# A minibinder against a bacterial NUDIX hydrolase

We begin with a 69-residue minibinder that rests its strands, a helix and its C-terminal tail against a bacterial NUDIX hydrolase.

Here is the target: MIASAEAKYGAPREISLQFEISESELALVRGSRKHERSHDITLFIFDDQRIALIRKPTFPPGAYRAPSGGLEPGEPLERGARREAREETGLEIKLERYLLRVRANFTFGLETEPWTTHVFKARVVSGSLAPVDVSEIEAAKWGTIAELQGPIRDVLVCSGTGLLAYRVALTDATVEVLSELEEKNAD

And here is the starting design: MERYFSLLVSLDSGFPPDLDPSAFRRRRGRPDPERGPLFVVEEPEDTPEARAFLEWLRENPEELRDSGF

Co-folded model of the target and the binder:
């Protein structure tokens, strides 16, 4: 599963992170690990210079992030990526590059939950940006890296939550990888 | 602007019976035909009521419908 994705989409940068989280956030992590899954896919879906962003009903005002969701048991990475894109954005996508593999530990007191996220660059193939899973996804919009790393990042940082701080760190690392790829192509 | 929690839950059996709903901010989320009504429940402070809600949720994990972060 992972080795074939690396062969097809490139070897990702690997990082490890640790975050202290609240009791309610631990419940979210544990709920997301249902059926013992601990693998998540995050998608930077491009339409030219724009990226697809989503927000959940529980997000503070102005908070958005890249679409993301967990793999189902036995689900190949590519199928999971297409399913999550469809559910959260209504888009059909093509994966282009395996950018980042993040191994996070989320800790509340003495309880720690491991979490692995696989970050891909993708492009839009078809569809109009709108959530299909409307109960869990409140809205989707086109945005830019500048918005995500400017005003949106400020909102996420100011939220004070460990899980949104994790999303900030994941996005920072992803943007760094994307910038390095752009620099290599310009050489 | 920190909140103690903000959670998407189902309350199919009604609000937890030992908790006073007026202690919490609640708004209805979009309905899900297979899950029934969903609610965003918020508490901006770490209060005895907030802690009791989280304890109830630990005992009733199926009521938490937010599957991601």

Binder F5, L7 and L54 lie along the target helix around S24. Binder R27 and V40 meet the target loop at P57, while binder R30 touches another at V134. The tail runs past target K56 and E136 and ends among hydrophobic side chains.

Every structure and outcome we discuss is predicted, and none is measured. Edited positions always belong to the binder, and each variant is built on the running best and compared with it.

## The tail and the first strand

We start with L to F at positions 7 and 8, and F to E at position 69. The leucines touch target S24, L28 and E136, while F69 nestles among target V29, F106, W115, L163 and Y166. The calculation strongly disfavors this variant and finds no reliable pose. Putting a charge in that greasy pocket is a plausible cause.

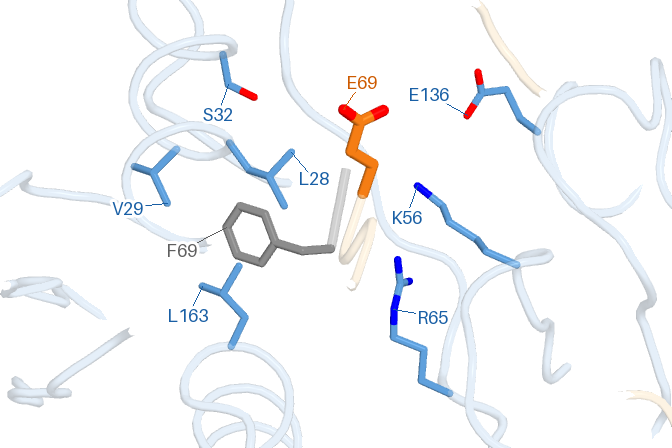
F to E at position 69 near target L28, V29 and L163, with the old side chain gray, the new one orange and the target's residues blue. In every panel, a dashed line is a polar contact in that particular model; a bond that most other predictions lack is treated as absent in the text.

Next come R to M at position 30, L to E at 54 and S to N at 67. R30 touches target V134, L54 meets target E23 and S24, and S67 hydrogen-bonds to target S32 and E136. This set underperforms badly in silico, without a dependable pose. Repulsion between the new glutamate and target E23 may contribute.

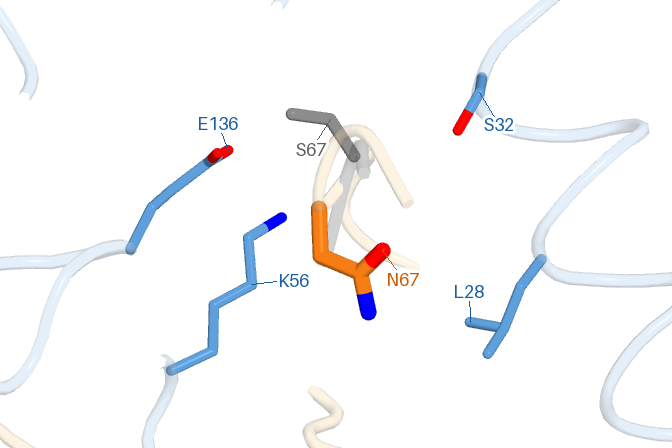
S to N at position 67, near target S32, K56 and E136.

Now take F to Q at position 5, R to K at 27 and R to H at 35. F5 rests on target S24, R27 bonds to target P57 and E138, and R35 has no lasting contact. The combination is computed to be highly unfavorable. Its placement is uncertain, so lost packing or lost arginine bonds are only guesses.

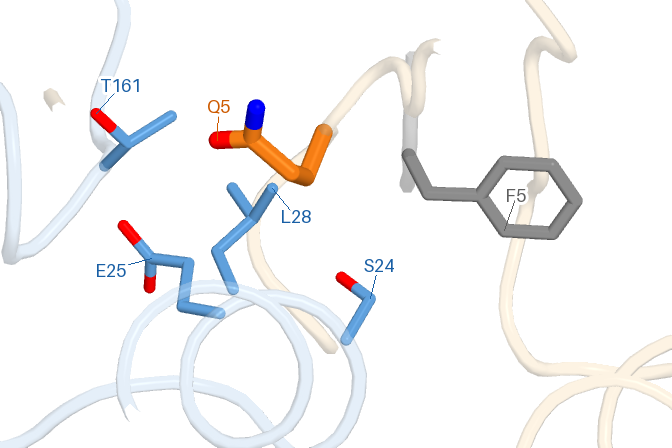
F to Q at position 5, near target S24 and L28.

Consider D to A at position 12, E to Q at 63 and S to D at 67. Only the serine steadily engages the target, at S32 and E136. The variant is heavily disfavored by the calculation and has no trustworthy pose, perhaps because aspartate repels target E136.

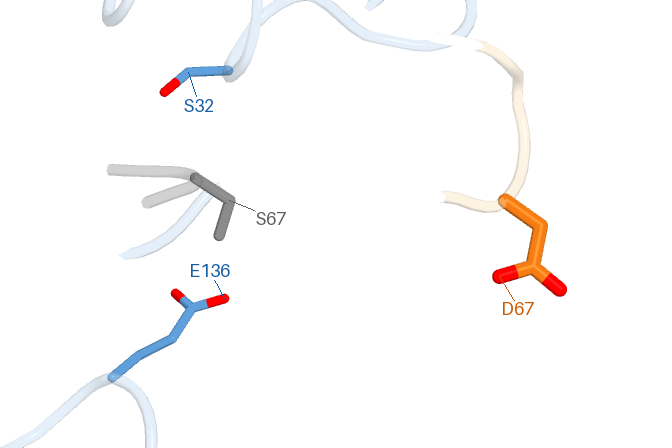
S to D at position 67, laid onto the earlier design's pose beside target S32 and E136.

Another variant combines D to F at position 32, R to G at 35, D to Q at 66 and F to R at 69. D32 grazes target S135, R35 is free, D66 pairs with target K56, and F69 fills the pocket. It underperforms severely in silico and cannot be placed reliably. Removing a salt bridge and charging the pocket could both hurt.

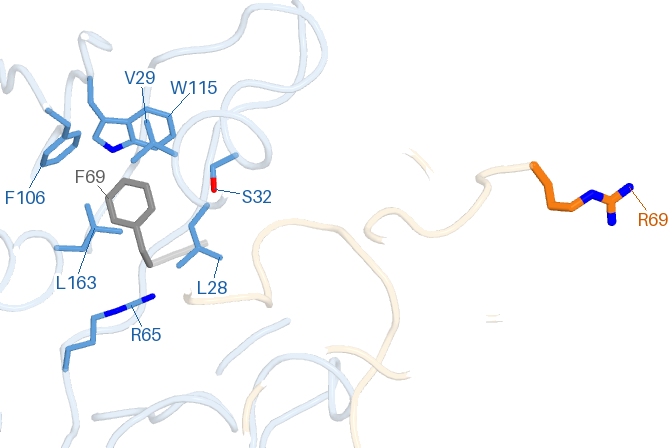
F to R at position 69, laid onto the earlier design's pose among target V29, F106 and W115.

What about F to L at position 5, which touches target S24, with E to R at 34, which has no steady partner? The calculation strongly disfavors the pair. No clear pose emerges, and the contacts do not explain so large a drop.

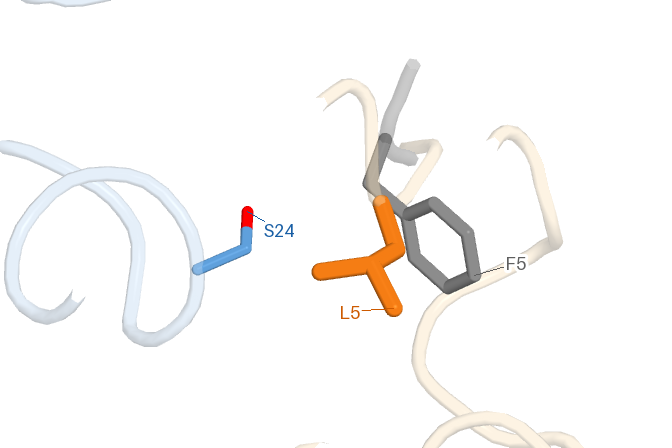
F to L at position 5, beside target S24.

Still on the starting design, we have E to A at position 43, outside the interface, and S to R at 67, the partner of target S32 and E136. This variant outperforms the start in silico and becomes the running best. R67 hydrogen-bonds to the backbone of target G31, lies against target E136, and bonds through its own backbone to target K56 and E136. Binder E45 also gains hydrogen bonds to target S22 and S24. A long, positive side chain probably suits the acidic neighbor, although the two edits are never separated.

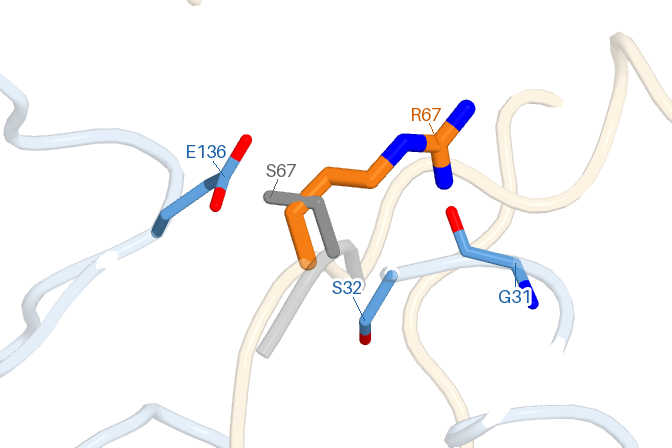
S to R at position 67, with target G31, S32 and E136.

## The target loops and the pocket

Take F to Q at position 5 with R to Y at 30, where the old residues touch target S24 and V134. The pair is computed to be very unfavorable. Without a credible pose, we cannot apportion the blame.

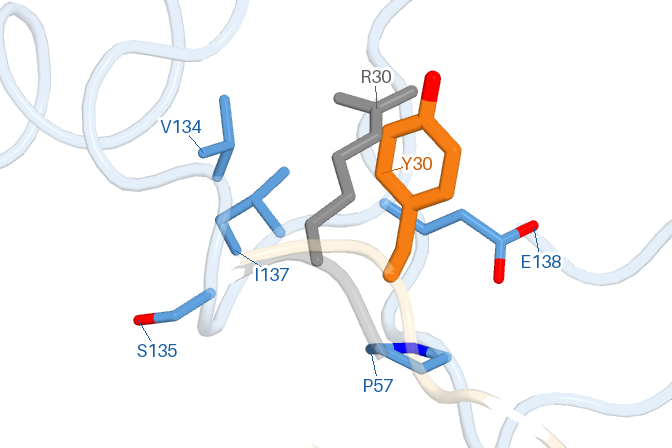
R to Y at position 30, near target V134, S135 and E138.

Now we have F to M at position 5, S to R at 6 and R to Y at 65. The originals touch target S24, T58 and, faintly, E136. The calculation favors this set, and all three edits carry forward. M5 and R6 keep those partners, Y65 settles against target S135, and binder P31 gains a backbone hydrogen bond to that serine. A closer fit to this loop may explain the gain.

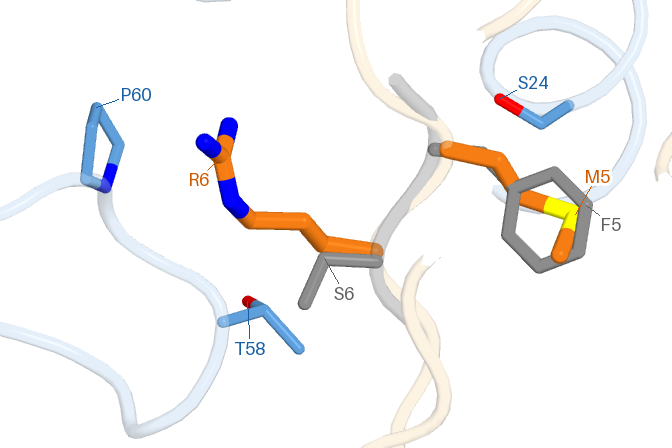
S to R at position 6 and F to M at position 5, with target S24, T58 and P60.

Next are R to A at position 3, L to R at 7, P to T at 31 and F to E at 69. The old residues meet target G160, L28, S135 and the pocket, respectively. In silico, the variant underperforms by a wide margin, with no convincing pose. A buried charge is again a suspect.

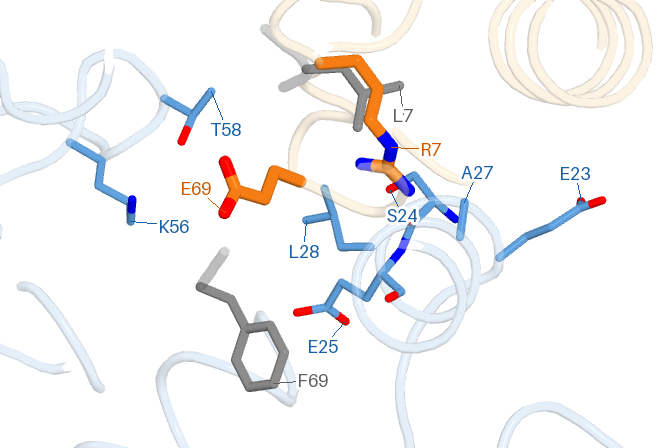
F to E at position 69 and L to R at position 7, laid onto the earlier design's pose near target S24, L28 and K56.

Consider R to H at position 6, R to F at 30 and F to I at 69, which face target T58, V134 and the pocket. The result is computed to be unfavorable. H6 and F30 keep their partners. I69 stays in the pocket but loses target Y166 and the backbone bond to target R65, suggesting that shape matters alongside hydrophobicity.

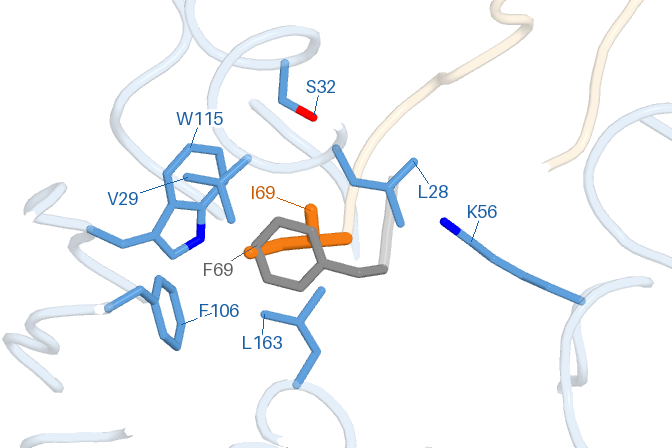
F to I at position 69, among target V29, F106, W115 and L163.

Then come R to K at position 30 and L to R at 64, which touch target V134 and L28. The calculation disfavors them. Both contacts survive, and K30 adds a hydrogen bond to the backbone of target E138. However, binder D66 loses its salt bridge to target K56, which may outweigh the additions.

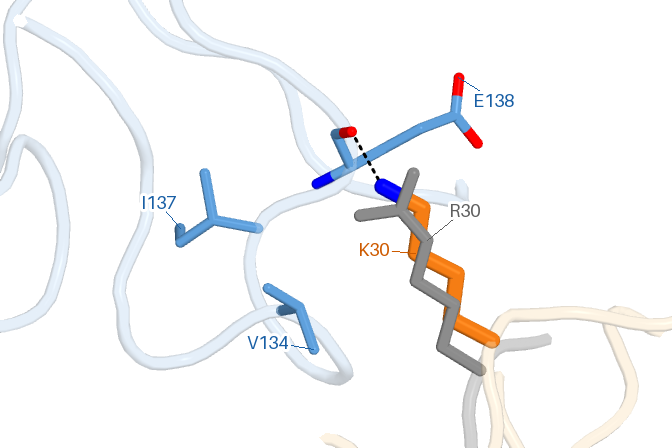
R to K at position 30, with target V134, I137 and E138.

## Around target S24 and S135

Here we have E to S at position 45 and L to S at 54. E45 hydrogen-bonds to target S22 and S24, and L54 leans on target E23 and S24. The variant underperforms the running best in silico. Binder S54 stays in touch, but S45 has no steady contact, probably because serine cannot reach as far as glutamate.

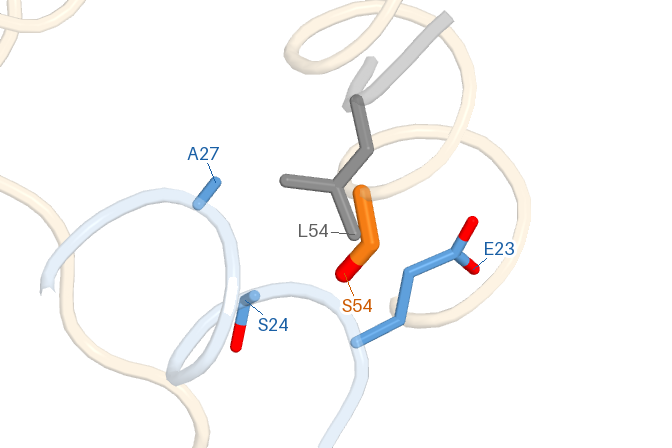
L to S at position 54, beside target E23, S24 and A27.

Now take D to P at position 12, R to H at 30, T to S at 47 and E to R at 63. Only R30 has a stable partner, target V134. This set is computed to be favorable and becomes the running best. H30 keeps that contact and adds a backbone hydrogen bond to target S135, while the tail gains backbone bonds to target S32 and E136. These bonds may help, though the other three edits could act indirectly.

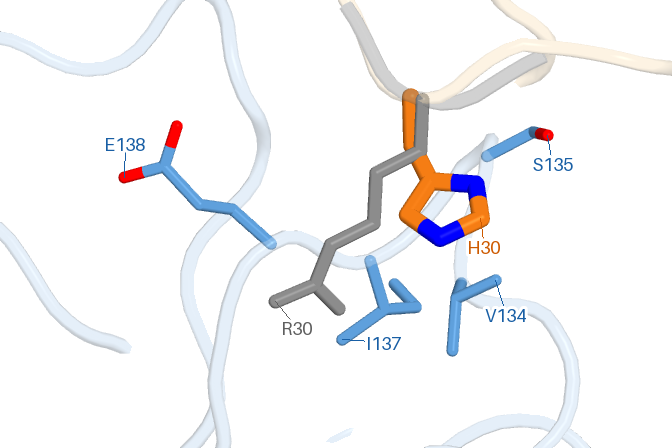
R to H at position 30, with target V134 and S135.

We turn to M to L at position 1, M to Q at 5 and L to A at 54. M1 brushes target C158, M5 touches target S24, and L54 covers target E23 and S24. The variant is disfavored by the calculation. Q5 hydrogen-bonds to target S24, but A54 hardly reaches the helix, and binder E45 loses its bond to target S22. Thinner packing is a likely cost.

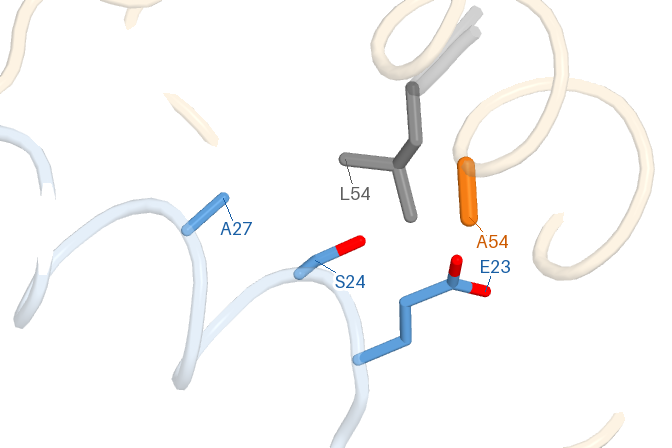
L to A at position 54, beside target E23, S24 and A27.

## The tail and the neighboring loops

Consider R to K at position 6, L to V at 8, V to A at 40 and F to Y at 69. The first three meet the target loop around T58, L8 only lightly, and F69 occupies the pocket. The calculation strongly disfavors this set. A40 lets go of the loop, and Y69 loses target V29, F106, W115 and Y166 while touching target L28, L163 and L164. The pocket may not accommodate the added hydroxyl.

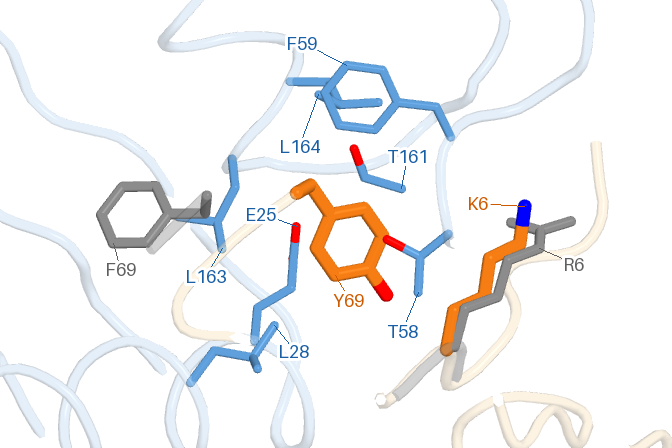
F to Y at position 69 and R to K at position 6, near target L28, T58, L163 and L164.

What about H to I at position 30 and D to W at 66? H30 engages target V134 and S135, and D66 touches target L28 and pairs with target K56. The variant underperforms in silico. W66 spreads over target G31, S32, H35 and R37, but the salt bridge goes, as do backbone bonds from binder positions 30, 67 and 68. The new packing apparently does not compensate.

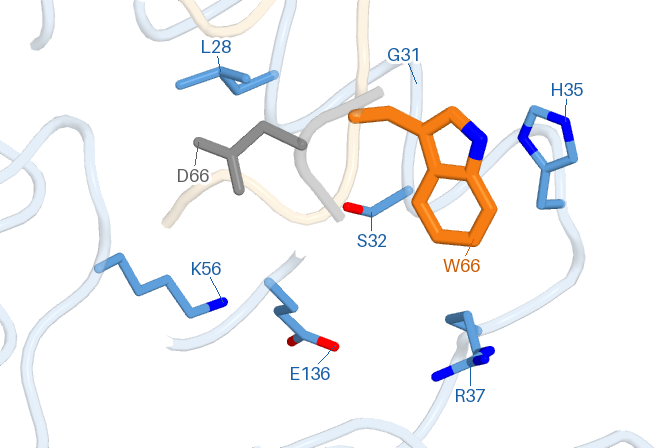
D to W at position 66, with target G31, S32, H35 and R37.

Now take H to V at position 30, P to T at 31 and R to N at 51. H30 and P31 bond through their backbones to target S135, and R51 skims target E23. The set is computed to be unfavorable. V30 touches target S135, but both bonds disappear, perhaps because proline helps hold the binder loop in shape.

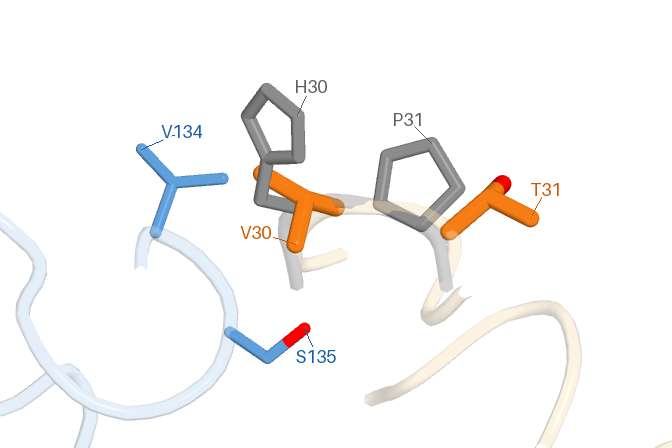
H to V at position 30 and P to T at position 31, beside target V134 and S135.

## The whole interface

The overall best is the variant that introduces H30, and it far outperforms the start in silico. It carries the new residues M5, R6, P12, H30, A43, S47, R63, Y65 and R67.

Its sequence is: MERYMRLLVSLPSGFPPDLDPSAFRRRRGHPDPERGPLFVVEAPEDSPEARAFLEWLRENPERLYDRGF

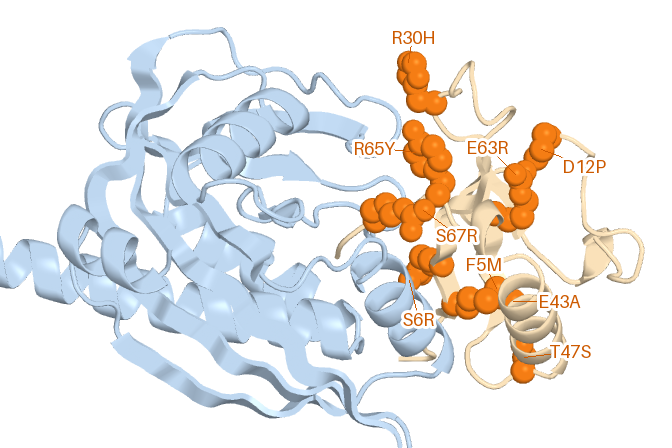
The final complex, with the target pale blue, the binder pale orange and side chains that differ from the start as orange spheres.

So what does this target want? Edits always arrive in groups, so our lessons about single positions are inferences. The predictions favor phenylalanine at binder position 69, in the pocket lined by target F106, W115 and Y166. Variants with a charge, isoleucine or tyrosine there all fall behind. Nearby, they favor aspartate at 66 for target K56, and arginine at 67, rather than asparagine or aspartate, beside target E136.

At the target loop around S135, the predictions favor histidine at 30 and proline at 31, both bonding through their backbones, with tyrosine at 65 alongside. Binder R27 and V40 hold the target loop at P57. Around target S24, the preferred set is methionine at 5, a hydrogen-bonding glutamate at 45 and leucine at 54.

The calculations argue against shrinking binder positions 40, 45 and 54, against glutamine or leucine at 5, and against trading the salt bridge and backbone hydrogen bonds for extra bulk.